Biochemist: The target is an AsnC family transcriptional regulator from Rhodobacterales.

Target sequence: MSTCVFIQIRCKPGTTYQVAEAIALREIHSELYSTSGDFDLLMKLYIPADADVGKFINDHLLDIEGIERSLTTMTFKVF

Starting minibinder: GVEVGLIIDDGRLYVQIFVEIEDKGKKRYVMITLLVEEPSEKAAEKEIRKMRLTPEQRRIVRKAAKKAVKALKEYLRELQ

All structures and outcomes here are computed predictions, untested by experiment.

What does G5E do to the binder?

Structural biologist: Gly5, in the binder's first strand, only grazes the target from Thr73 to Phe76. With glutamate, predicted affinity falls sharply, and no reliable binding mode emerges. There is probably too little room for a side chain. The starting design remains the parent, our basis for comparison.

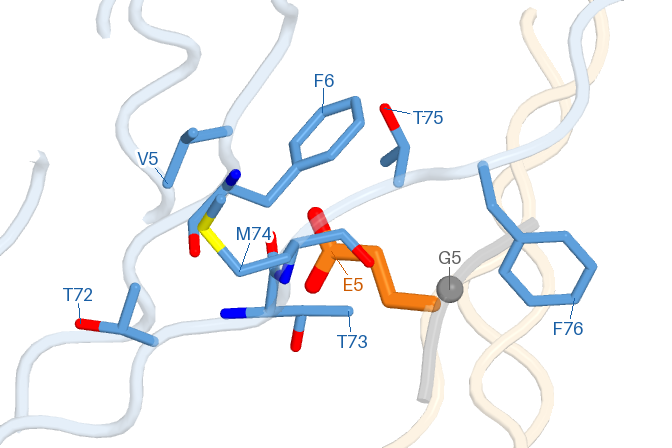
G5E laid onto the parent's pose near target Phe6 and Thr73 to Phe76, with the old residue gray, the new orange and the target's residues blue. Dashes in these pictures mark polar contacts in a single prediction; only those that persist from model to model count as bonds in the text.

Biochemist: What about I7A, along the same strand?

Structural biologist: Ile7 rests against target Thr73. The variant is predicted to bind better and becomes the parent. Ala7 touches both Leu71 and Thr73 of the target, so the smaller side chain may let the strand settle more comfortably, although binder Glu3 loses its packing with target Thr75, and binder Tyr29 with target Lys44.

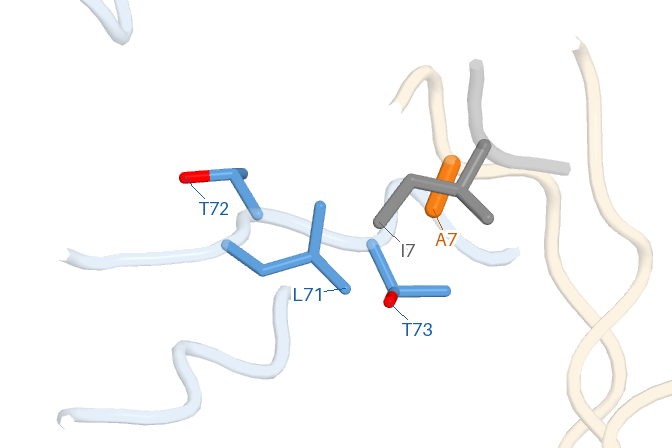
I7A beside target Leu71, Thr72 and Thr73.

Biochemist: And A68G, in the second helix?

Structural biologist: Ala68 has only marginal contact with target Phe79. Predicted affinity is essentially unchanged, so the parent stays. Glycine is just as peripheral, suggesting that the methyl group adds little here.

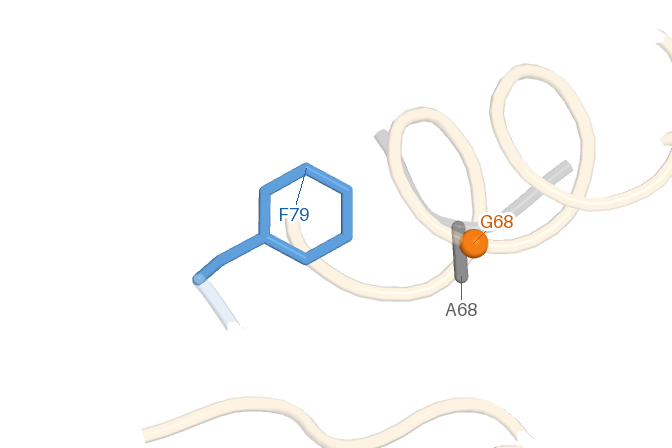
A68G near target Phe79.

Biochemist: How does L6F fare?

Structural biologist: Leu6, in the first strand, makes a backbone hydrogen bond with target Met74 and leans on target Phe76. The substitution is computed to be neutral and is not kept. Phenylalanine preserves both interactions, and its extra bulk finds no new partner.

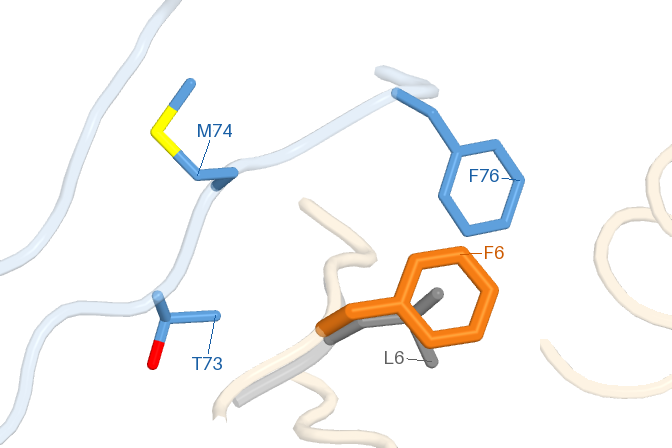
L6F with target Thr73, Met74 and Phe76.

Biochemist: What happens with G5Y and R28L together?

Structural biologist: Gly5 skims target Thr73 to Phe76, and Arg28, in the third strand, brushes target Tyr33. The pair is predicted to bind far worse and is dropped. Tyr5 meets target Phe6, Thr75 and Val78 and hydrogen-bonds to Lys44, while Leu28 has no consistent contact. But the binder shifts, and its Val4 replaces Val2 as the backbone partner of target Phe79. Accommodating the ring may displace the strand, though this trial cannot separate the substitutions.

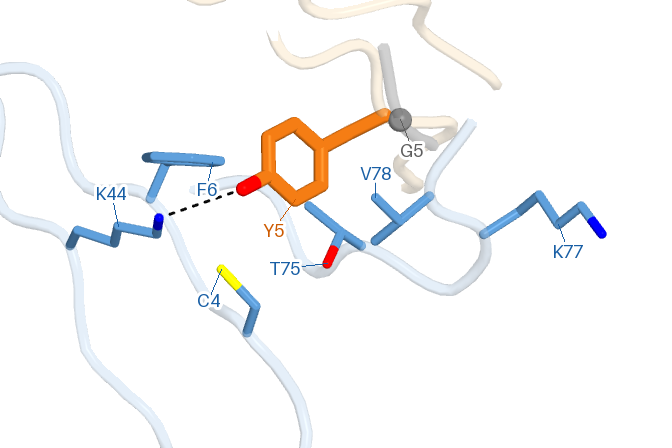
G5Y, with the parent laid onto the variant's pose, near target Phe6, Lys44, Thr75 and Val78.

Biochemist: And Y75F?

Structural biologist: Tyr75, in the second helix, lies against target Phe76. The variant matches the parent in silico and is set aside. Phenylalanine keeps the contact, so the hydroxyl seems dispensable.

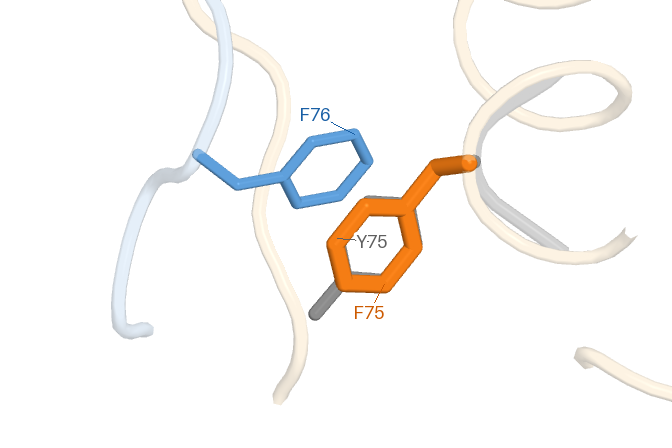
Y75F beside target Phe76.

Biochemist: What comes of combining V4Y and F18V?

Structural biologist: Val4 pairs its backbone with target Phe76 and Lys77 and touches the Phe76 ring. Phe18, in the second strand, covers target Phe6, Leu42 and Thr73. Predicted affinity falls steeply, and the parent stands. The variant cannot be placed reliably. Tyrosine might crowd the paired strands, or valine might leave a hydrophobic patch uncovered, or both.

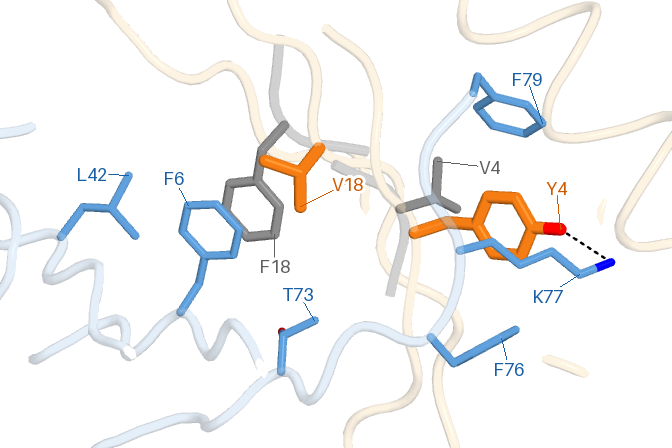
V4Y and F18V with target Phe6, Leu42, Thr73, Phe76 and Lys77.

Biochemist: What about reversing a charge with K67E?

Structural biologist: Lys67, in the second helix, lies against target Phe79. Predicted affinity holds steady, and lysine stays. Glutamate touches the same ring, suggesting that the contact uses the side chain's hydrocarbon portion rather than its charge.

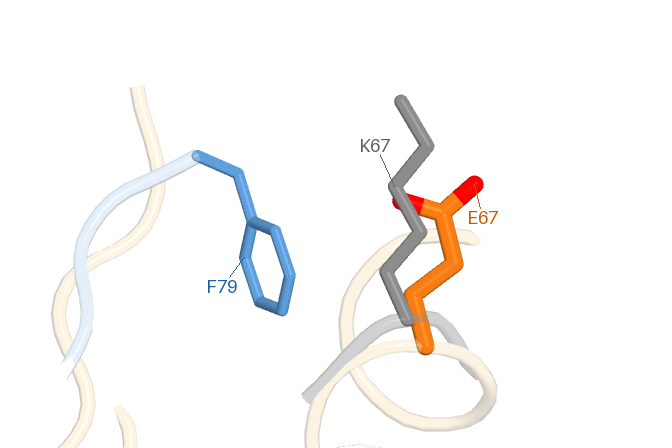
K67E beside target Phe79.

Biochemist: Back in the first strand, what does E3H do?

Structural biologist: Glu3 contacts target Phe6 and Val78 and forms a salt bridge with target Lys44. Histidine is computed to be favorable and joins I7A in the parent. It gives up the salt bridge, keeps the other contacts and adds target Cys4. A largely neutral ring may suit this mostly nonpolar patch better than a carboxylate, which is costly to strip of water.

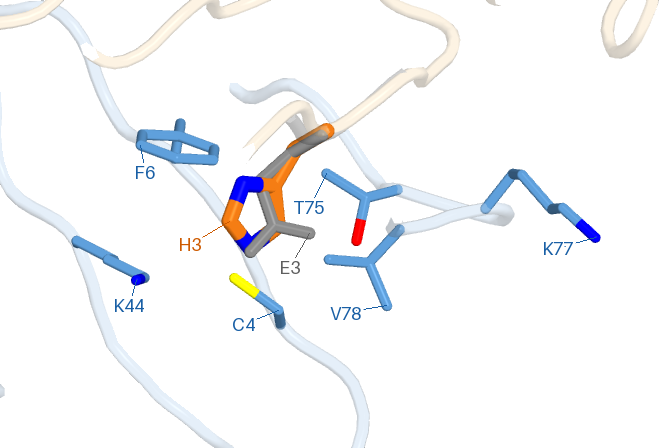
E3H among target Cys4, Phe6, Lys44 and Val78.

Biochemist: And I8M?

Structural biologist: Ile8, also in the first strand, scarcely reaches target Leu71 and Thr72. The variant is predicted to bind about as well and is not adopted. Methionine remains on the fringe, and binder Gln16 loses its hydrogen bond to target Gln8 at no apparent cost.

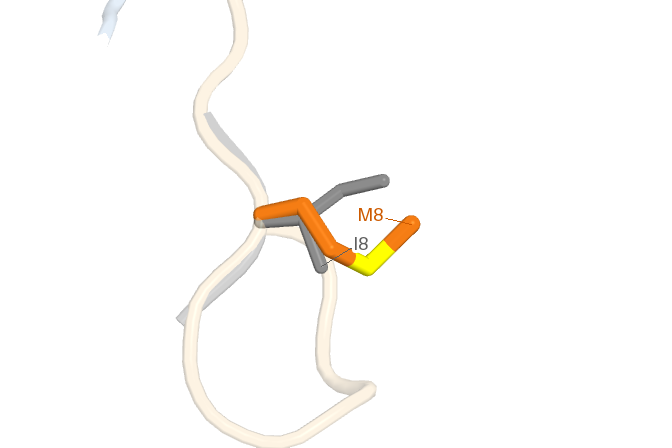
I8M, with no target residue near enough to be drawn.

Biochemist: How about L72W?

Structural biologist: Leu72 meets target Phe76 from the second helix. There is no real change in predicted affinity, so leucine remains. Tryptophan keeps that contact, and binder Ala71 now touches target Lys77, but the larger side chain seems to offer no net advantage.

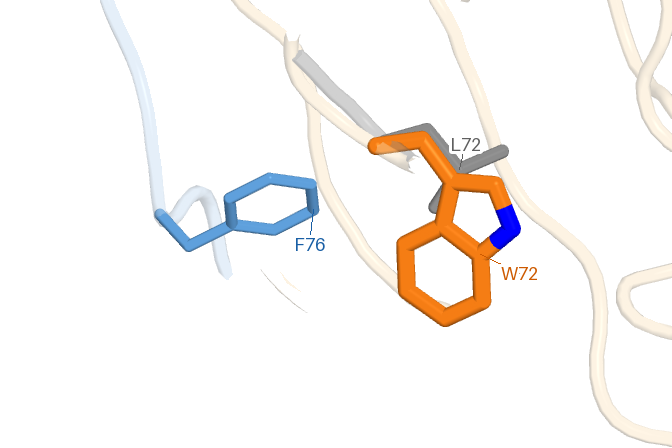
L72W beside target Phe76.

Biochemist: What do V2T and M31I do together?

Structural biologist: Val2, in the first strand, engages target Phe79 through backbone hydrogen bonding and packing. Met31, in the third, touches target Gln8 and Leu42. Predicted affinity rises, and both substitutions enter the parent. The new residues keep the same partners, while binder Ala68 gains contact with target Phe79. Isoleucine's preference for strands might help, but the contacts offer no clear explanation, and neither substitution can take the credit alone.

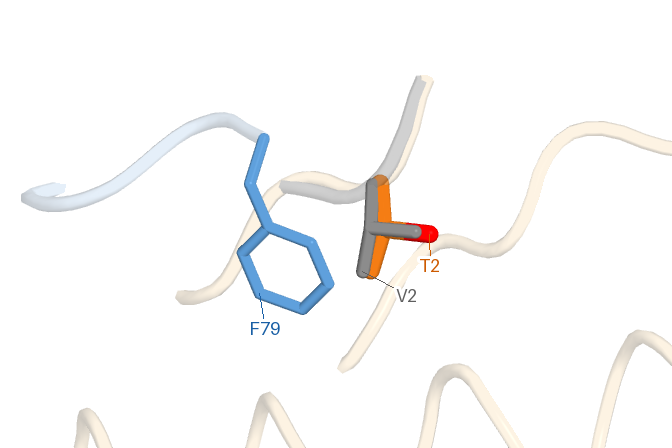
V2T beside target Phe79.

Biochemist: How does K67E behave in this parent?

Structural biologist: Lys67 still rests on target Phe79. The substitution is again computed to be neutral and is left out. Glutamate retains the contact, as before.

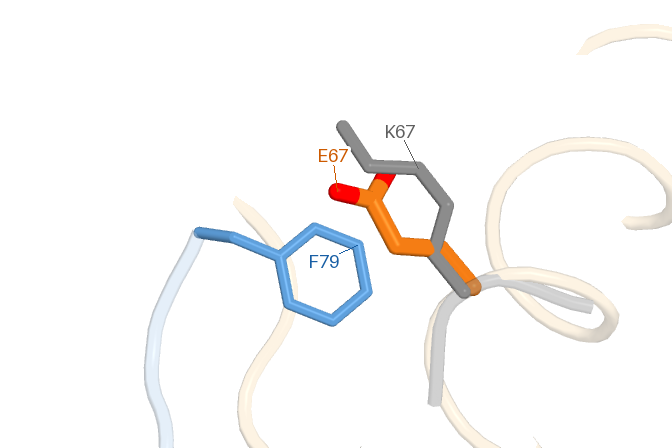
K67E with target Phe79.

Biochemist: And A64L, nearby on that helix?

Structural biologist: Ala64 is almost out of reach of target Phe79. The variant performs like the parent in silico and is not carried forward. Leucine does reach the ring properly, but other binder residues already surround it, which may make further packing redundant.

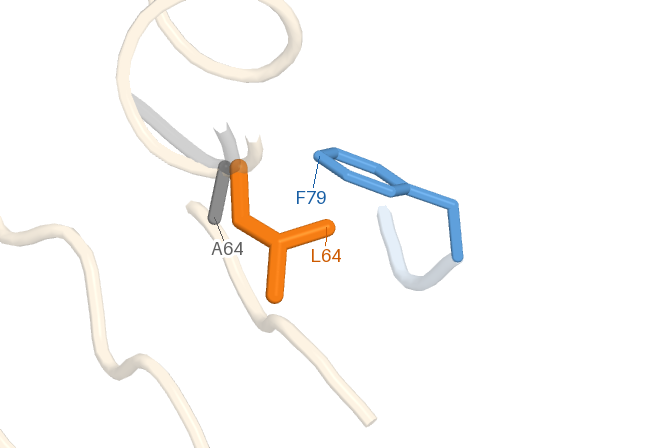
A64L near target Phe79.

Biochemist: What about Q16R with R28V?

Structural biologist: Gln16, in the second strand, hydrogen-bonds to target Gln8 and Thr73 and sits against the latter. Arg28 only brushes target Tyr33. The pair underperforms in silico, so the parent stays. Arg16 keeps the packing and the Gln8 bond but loses the Thr73 bond, while Val28 remains peripheral. That lost bond is a plausible cause, although R28V may contribute.

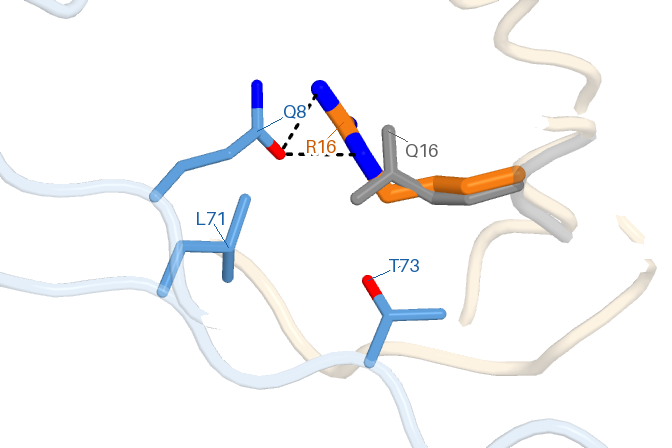
Q16R with target Gln8, Leu71 and Thr73.

Biochemist: And G5Y paired with Y75I?

Structural biologist: Gly5 lies lightly along target Thr73 to Phe76, and binder Tyr75 contacts that same Phe76. The combination is computed to be strongly unfavorable and is discarded. No dependable complex emerges. Crowding at position 5 would fit the earlier trials, but losing the ring at 75 could also matter.

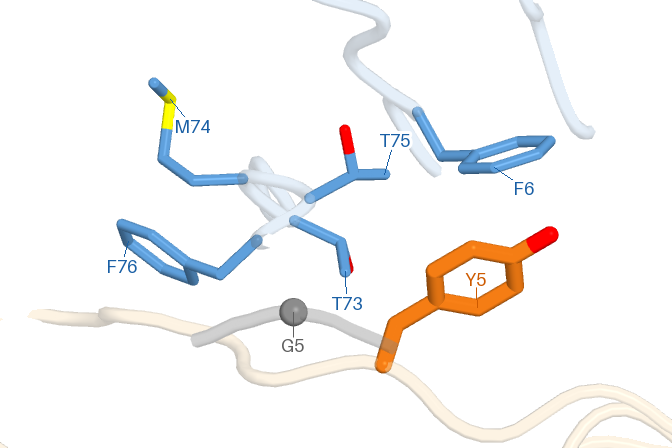
G5Y near target Phe6 and Thr73 to Phe76.

Biochemist: What does K67T do?

Structural biologist: Lys67's partner is target Phe79. Predicted affinity stays level, and the parent is retained. Threonine reaches the ring too, so a long side chain appears unnecessary.

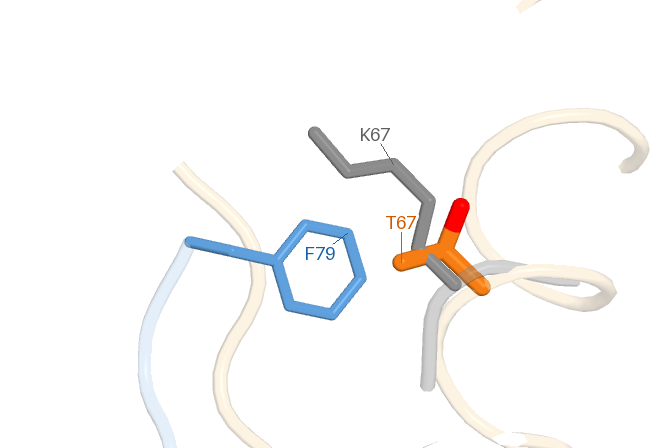
K67T beside target Phe79.

Biochemist: How do G5L and L72F fare together?

Structural biologist: Gly5 grazes the target strand around Met74, and Leu72 sits against target Phe76. This variant is predicted to bind much worse, and neither substitution is kept. Its placement is too uncertain to read contacts from. Since position 72 tolerates tryptophan, leucine at 5 is the likelier cause.

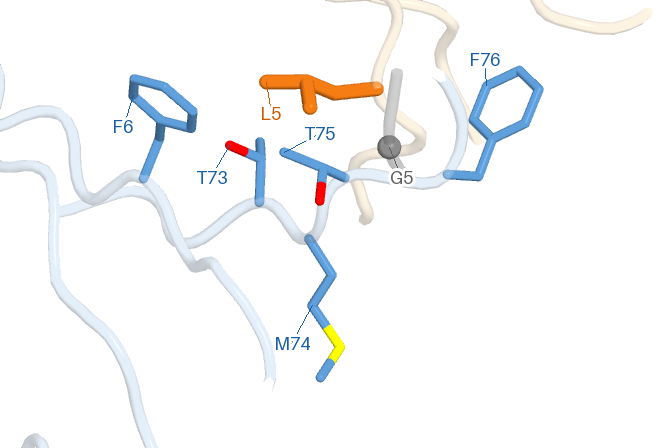
G5L near target Phe6 and Thr73 to Phe76.

Biochemist: And K67I?

Structural biologist: Lys67 again starts against target Phe79. The variant ties with the parent in silico and is not taken up. Isoleucine holds the same contact, so a fully hydrophobic side chain seems to add nothing here.

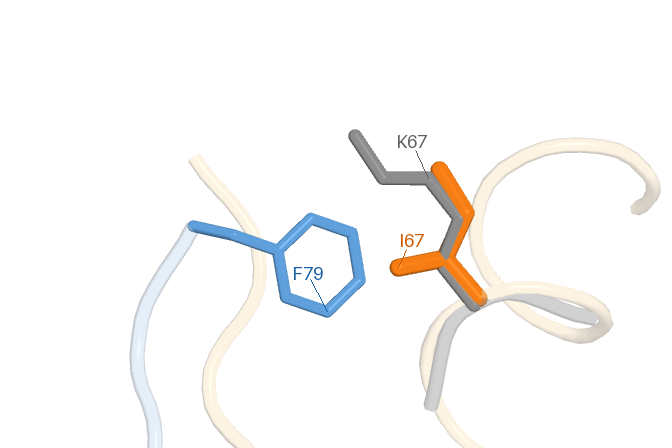
K67I beside target Phe79.

Biochemist: Which design comes out best overall?

Structural biologist: The one carrying V2T, E3H, I7A and M31I. It has a confidently modelled interface and is predicted to bind far better than the start.

Final sequence: GTHVGLAIDDGRLYVQIFVEIEDKGKKRYVIITLLVEEPSEKAAEKEIRKMRLTPEQRRIVRKAAKKAVKALKEYLRELQ

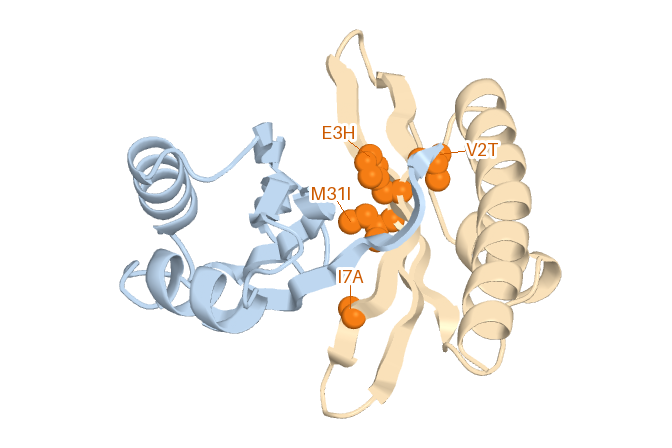
The final complex, with the target pale blue, the binder pale orange and side chains that differ from the start as orange spheres.

Biochemist: So what does this target want from a binder?

Structural biologist: The predictions favor a strand whose positions 2, 4 and 6 pair with the backbone of target Met74, Phe76, Lys77 and Phe79. Along that binder strand, they favor glycine at 5, small alanine over isoleucine at 7, and histidine over glutamate at 3. Threonine at 2 and isoleucine at 31 are favored as a pair.

Beside the strand, the binder's aromatic Phe18 and Tyr29 cover target Phe6 and Leu42, and its Gln16 hydrogen-bonds to target Gln8 and Thr73. Binder Asp9 and Lys27 form salt bridges with target Arg69 and Glu31, respectively, though no trial probes their value. The second helix covers target Phe76 and Phe79 and is permissive: position 67 accepts either charge, threonine or isoleucine, and extra bulk at 64 or 72 brings no predicted gain.

Above all, the predictions argue against a sizable side chain at binder position 5. Less certainly, because the evidence comes from paired substitutions, they discourage enlarging Val4, shrinking Phe18 or giving up Gln16's hydrogen bond to target Thr73.